The target was the bacterial ribosomal silencing factor RsfS.

Target sequence (residues cited without a prefix): MSPKRSPKWSAQEKALLMARAALQKKPRDPVLLEVGESCSFADFFLILSGTSTRQTQALAGHLEETLRKQGIRPRGIEGMETGHWILMDYDEVIVHIFYESVREFYDLEGLWIEARHLPLFSDDSLPEVS

Starting antibody Fv (heavy chain H: and light chain L:, each numbered sequentially): VH: EVKLVESGGGLVQPGGSLKLSCAASGITGLIFLLSWVRQTPEKRLEWVAYIFQLLNYIYYPDTVKGRFTISRDNAKNSLYLQMSSLRSEDTAMYYCARIVLNGDPDEDTDVWGAGTTVTVSS VL: DIQMTQSPSSLSASLGGKVTITCKASQDIYEFLAWYQHKPGKGPRLLIQYSSILQPDIPSRFTGSGSGRDYSFSISNLEPEDIAIYYCLQRGRSGTFGGGTQLEIK

All structures and binding changes reported here were computational predictions, not experimental observations.

## Mutant 1: H:Ile31Val and H:Leu54Trp

The paired mutations H:Ile31Val (CDR-H1) and H:Leu54Trp (CDR-H2) seemed to lower predicted affinity, so the starting sequence remained the working design. Valine still touched Trp85 and Leu87 but lacked the isoleucine's backbone hydrogen bond to Glu78. Tryptophan reached Phe45 and Leu108 while giving up Leu87, and H:Asp104 lost its bond to the Thr82 backbone. The lost bonds may have outweighed the new hydrophobic contacts, but neither mutation could be blamed individually.

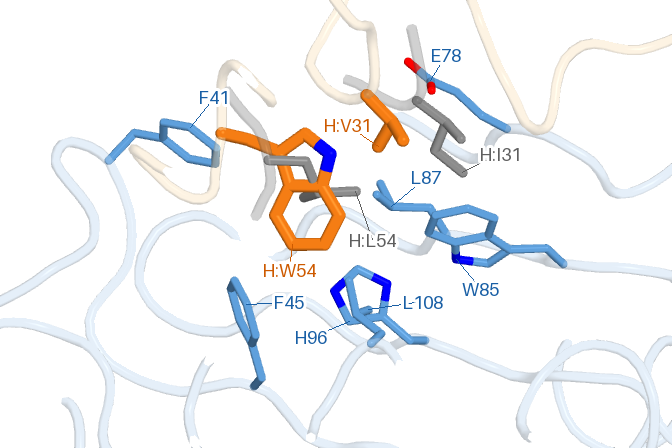
H:Ile31Val and H:Leu54Trp near Phe41, Glu78, Trp85 and Leu87, with old side chains in gray, new ones in orange and target residues in blue. These views use one predicted model apiece and draw its polar contacts as dashes; the discussion ignores those that don't recur across predictions.

## Mutant 2: H:Asn102Ser and L:Phe32Val

With H:Asn102Ser (CDR-H3) and L:Phe32Val (CDR-L1), computed affinity was higher, and both mutations entered the working design. Asparagine had touched Trp85 and bonded to its backbone, whereas serine bonded through its own backbone to Thr82. Nearby, H:Asp104 gained hydrogen bonds to the backbone of Gly79 and Met80. Valine kept Phe105 and exchanged Val102 for Tyr106. Smaller side chains may have let both loops settle more closely, although this mutant did not separate their contributions.

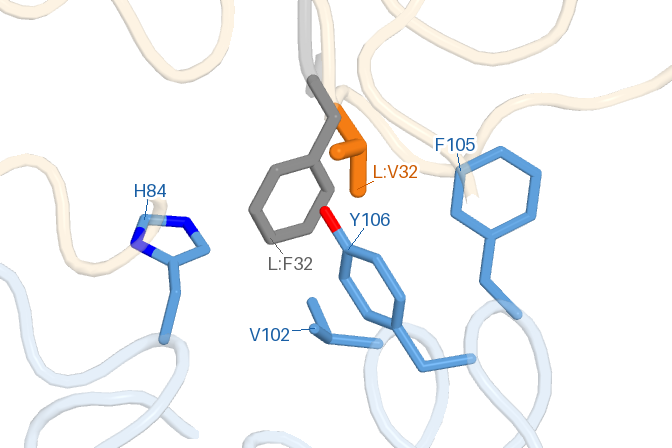
L:Phe32Val with target residues His84, Val102, Phe105 and Tyr106.

## Mutant 3: H:Phe52Trp and H:Tyr57Met

The CDR-H2 mutations H:Phe52Trp and H:Tyr57Met made the antibody bind no differently in the model and were not retained. Tryptophan kept the phenylalanine's contact with Trp85 and extended to Tyr106 and Leu108, while methionine replaced tyrosine against Leu111. This hydrophobic surface apparently tolerated other nonpolar shapes, though opposing effects could have cancelled.

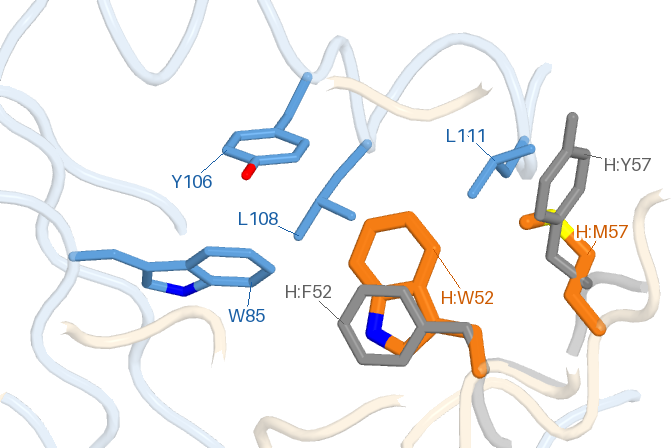
H:Phe52Trp and H:Tyr57Met beside Trp85, Tyr106, Leu108 and Leu111.

## Mutant 4: H:Ile31Thr

Next to the working design, the H:Ile31Thr mutant was predicted to bind about equally well, and isoleucine stayed. Threonine preserved the backbone hydrogen bond to Glu78 and the contact with Leu87. Its hydroxyl also bonded to Glu78, but the contact with Trp85 disappeared. A polar gain plausibly offset a nonpolar loss on these target strands.

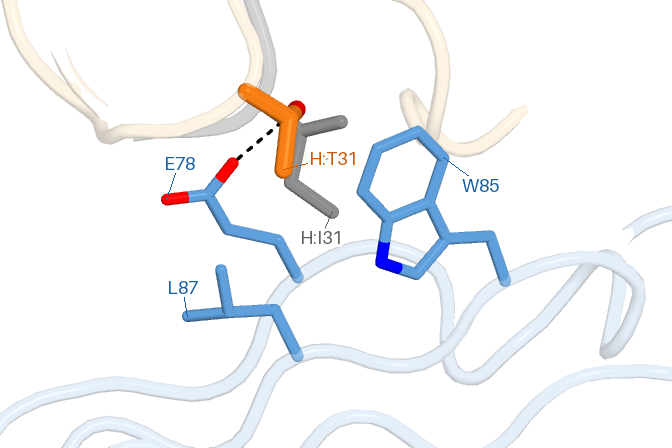
H:Ile31Thr with Glu78, Trp85 and Leu87.

## Mutant 5: H:Asp106Ser

In CDR-H3, H:Asp106Ser looked neither better nor worse in predicted binding and was set aside. Aspartate had lain close to the similarly charged Glu81, and serine replaced that pairing with a hydrogen bond. Such an exchange would ordinarily be favorable, and the contacts did not explain its lack of effect.

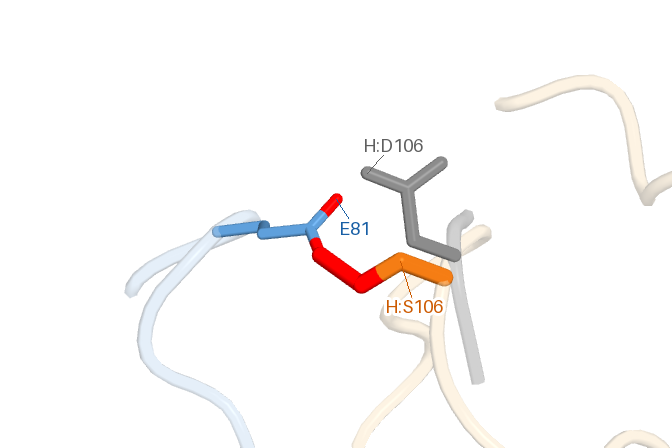
H:Asp106Ser beside Glu81.

## Mutant 6: L:Arg93Pro

The CDR-L3 mutation L:Arg93Pro appeared to leave modelled affinity where it was, so the working design stood. Arginine had bonded to the Tyr106 backbone and rested against Tyr106 and Leu111; proline kept only the nonpolar contact with Tyr106. Elsewhere, H:Leu54 and H:Leu55 reached Phe45, H:Leu54 left Leu87, and H:Asp104 gained a bond to Thr82. The arginine's hydrogen bond thus seemed dispensable, or at least replaceable.

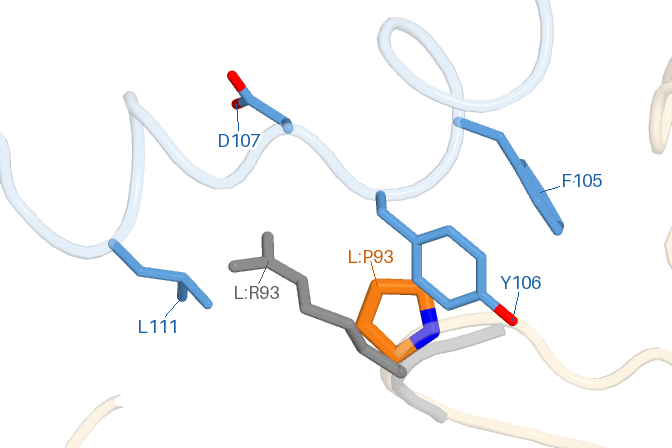
L:Arg93Pro near Phe105, Tyr106, Asp107 and Leu111.

## Mutant 7: H:Gly103Asp

The computed affinity of the CDR-H3 mutant H:Gly103Asp was lower than that of the working design, which kept its glycine. Glycine had only grazed Thr82, whereas aspartate hydrogen-bonded to Thr82 and His84. Its neighbors fared less well: H:Leu101 left Tyr106, H:Ser102 lost its bond to Thr82, and H:Asp104 lost its bond to Gly79. Although H:Glu107 picked up Glu78 and Gly79, the new side chain probably disturbed a loop conformation that glycine had allowed.

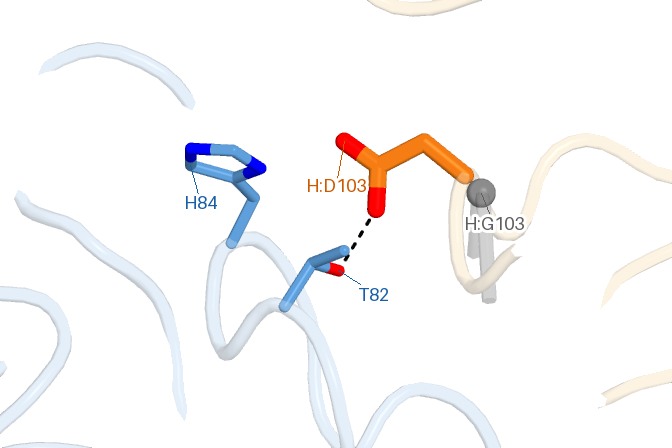
H:Gly103Asp with Thr82 and His84.

## Mutant 8: H:Asp104Glu

H:Asp104Glu, also in CDR-H3, made no appreciable difference to predicted binding and was not carried forward. Aspartate had bonded to the target backbone from Gly79 through Thr82. The longer glutamate bonded only at Glu81, while still touching Gly79 and remaining near the negative charge of Glu81. Evidently the full network was not essential in the model.

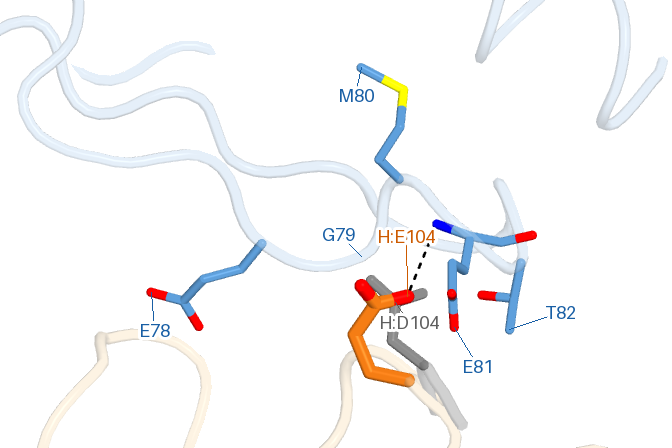
H:Asp104Glu along the target segment from Glu78 to Thr82.

## Mutant 9: H:Leu30Asp and L:Arg93Lys

Compared with the working design, the mutant carrying H:Leu30Asp (CDR-H1) and L:Arg93Lys was predicted to bind far worse, and it was discarded. Leucine had lain against Phe41, Leu87 and Asp89, with a backbone bond to Glu78. Aspartate lost all of this and placed a negative charge near Asp89. Lysine only brushed Tyr106, Asp107 and Leu111. Because proline had been tolerated at L:93, the charge at H:30 was the likelier cause, though it was not tested alone.

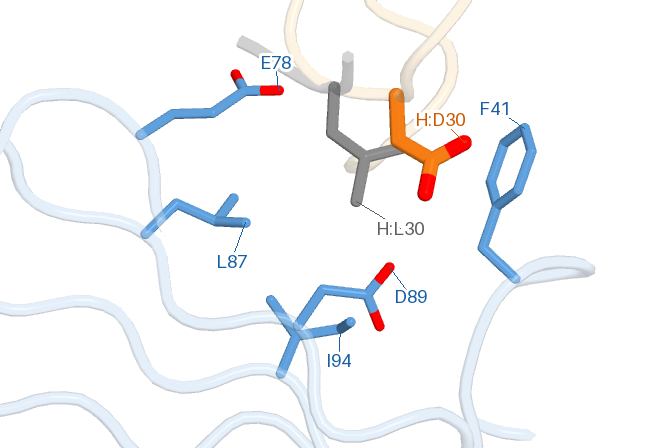
H:Leu30Asp near Phe41, Glu78, Leu87, Asp89 and Ile94.

## Mutant 10: L:Ile53Met

The CDR-L2 mutant L:Ile53Met looked much like the working design in expected affinity and did not replace it. Both side chains rested on Thr82, and the only addition was a distant contact between H:Asn56 and Ser38. Either nonpolar residue seemed adequate against this target loop.

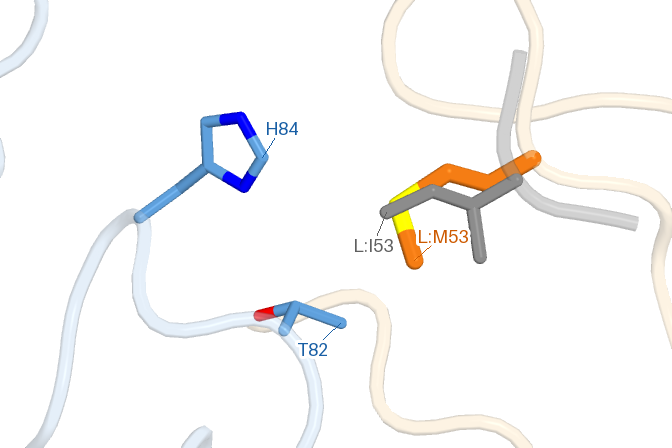
L:Ile53Met beside Thr82 and His84.

## Mutant 11: L:Arg93Leu

L:Arg93Leu appeared to raise predicted affinity and joined the working design. Leucine stayed against Tyr106, giving up the arginine's hydrogen bond and its contact with Leu111. H:Leu54 and H:Leu55 gained Phe45, while H:Leu30 left Asp89. A nonpolar side chain may have suited the tyrosine ring, but proline had made much the same contacts without benefit, so these did not fully explain the gain.

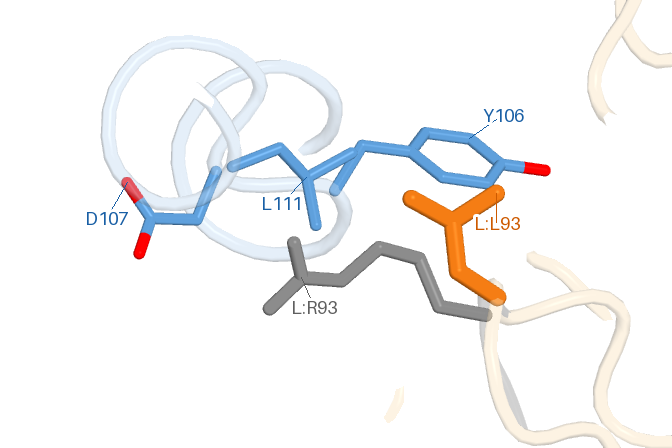
L:Arg93Leu with Tyr106, Asp107 and Leu111.

## Mutant 12: L:Val32Phe

With the reversion L:Val32Phe, computed affinity fell below that of the working design, and valine was kept. Phenylalanine regained Val102 and held Phe105 but lost Tyr106. L:Ile2 also left Phe105 and L:Ile53 left Thr82, although H:Asp104 gained a bond to Thr82. The larger ring may have hindered the light chain's fit against the target helix. This isolated change suggested that valine had contributed to the gain in mutant 2.

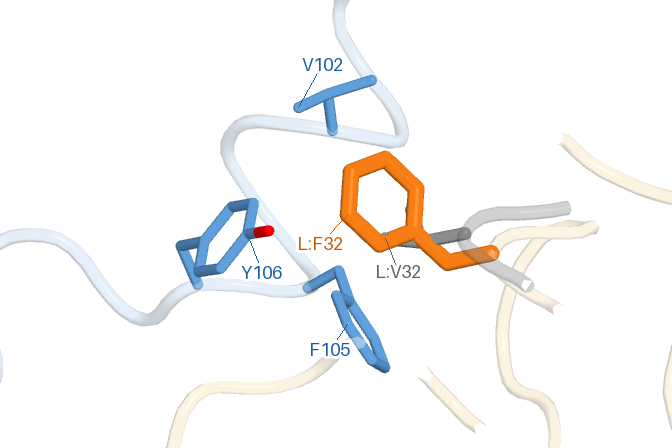
L:Val32Phe against Val102, Phe105 and Tyr106.

## Mutant 13: H:Ile31Val and H:Ser102Gln

Together, H:Ile31Val and H:Ser102Gln made the antibody bind worse in the model, and neither was adopted. Glutamine bonded to Glu78 and touched Gly79 and Trp85, but lacked the serine's backbone bond to Thr82. As in mutant 1, valine lost the backbone bond to Glu78, which threonine had preserved at no predicted cost. The pattern suggested that this bond mattered, although valine was never examined alone.

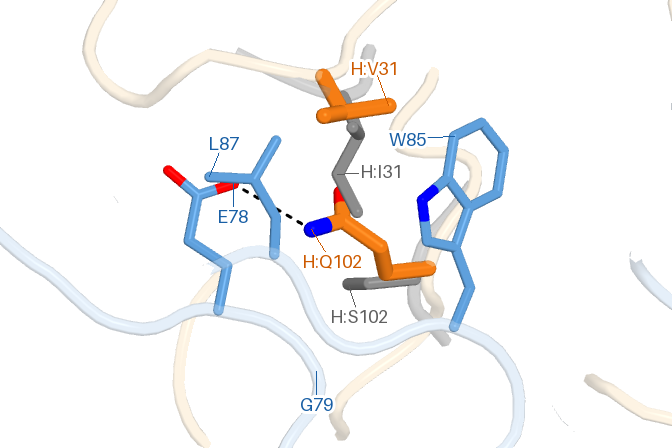
H:Ile31Val and H:Ser102Gln near Glu78, Gly79, Trp85 and Leu87.

## Mutant 14: H:Leu55Phe

The CDR-H2 mutant H:Leu55Phe was predicted to bind about as well as the working design, which remained unchanged. Phenylalanine kept the leucine's contacts with Phe45, Leu108, Leu111 and Trp112 and added Trp85 and His96. Since H:Leu54 lost His96 at the same time, the ring may partly have taken over surface that was already covered.

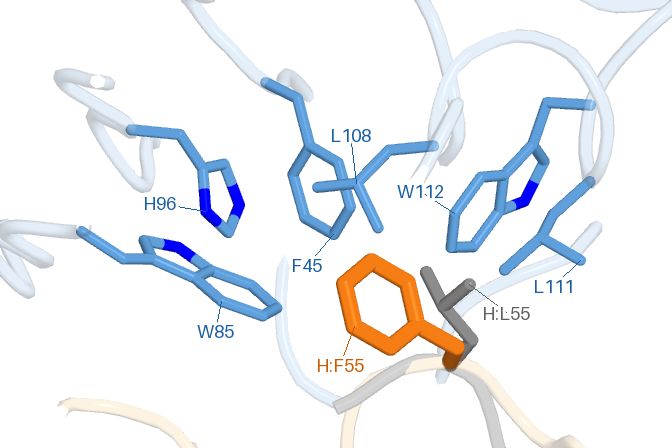
H:Leu55Phe among Phe45, Trp85, His96, Leu108, Leu111 and Trp112.

## Mutant 15: H:Pro105Leu

In CDR-H3, H:Pro105Leu looked like a better binder in the predictions and was incorporated. Proline had touched only Glu81, whereas leucine also reached Thr82 and formed a backbone hydrogen bond to Glu81. The backbone bond to Thr82 passed from H:Ser102 to H:Gly103, while H:Leu30 left Phe41. Replacing proline supplies an amide hydrogen and frees the backbone, either of which could have improved the fit to the target loop.

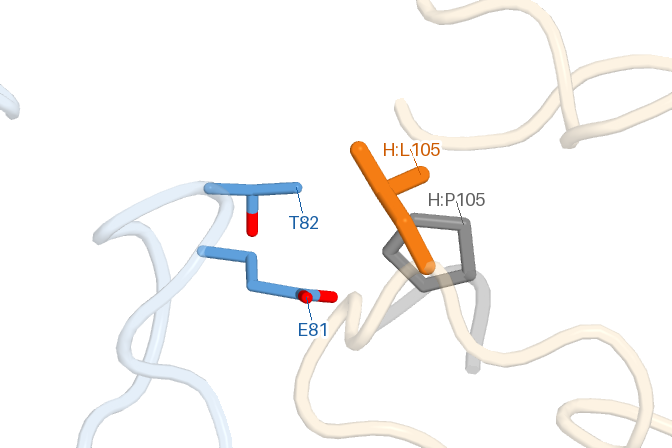
H:Pro105Leu with Glu81 and Thr82.

## The resulting design and the preferences of RsfS

The best design combined H:Asn102Ser, H:Pro105Leu, L:Phe32Val and L:Arg93Leu. It was predicted to bind far better than the starting antibody, with a confidently modelled interface.

Final sequence: VH: EVKLVESGGGLVQPGGSLKLSCAASGITGLIFLLSWVRQTPEKRLEWVAYIFQLLNYIYYPDTVKGRFTISRDNAKNSLYLQMSSLRSEDTAMYYCARIVLSGDLDEDTDVWGAGTTVTVSS VL: DIQMTQSPSSLSASLGGKVTITCKASQDIYEVLAWYQHKPGKGPRLLIQYSSILQPDIPSRFTGSGSGRDYSFSISNLEPEDIAIYYCLQRGLSGTFGGGTQLEIK

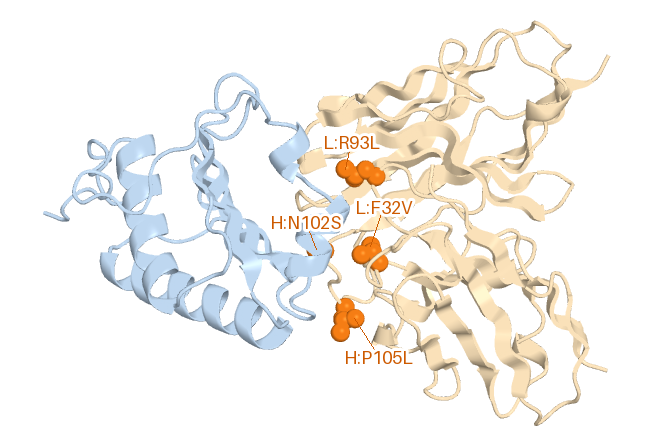
The whole final complex, with RsfS in pale blue, the antibody in pale orange and side chains that differ from the start as orange spheres.

At the helical patch around Phe105 and Tyr106, the predictions favored aliphatic side chains: valine over phenylalanine at L:32 and leucine over arginine at L:93. L:Ile2, L:Ile29 and L:Tyr30 also covered Phe105, while the backbone of L:Arg91 bonded to Tyr106.

On the target strands, they favored H:Leu30 and H:Ile31 against Leu87, with their backbone bonds to Glu78 intact; threonine was an acceptable alternative at H:31. H:Leu101 spanned Trp85 and Tyr106. Leucines at H:54 and H:55 sufficed for the surface formed by Phe41, Phe45, His96, Leu111 and Trp112, and larger aromatics in CDR-H2 brought no predicted gain.

Along the Gly79 to Thr82 loop, the predictions favored a CDR-H3 able to form hydrogen bonds involving the backbone, with glycine at H:103, leucine at H:105 and, less certainly, serine at H:102. Relieving the charge clash between H:Asp106 and Glu81 offered no advantage. They argued against aspartate at H:103, a bulky ring at L:32 and, on the evidence of paired mutations only, valine at H:31 or a negative charge at H:30 beside Asp89.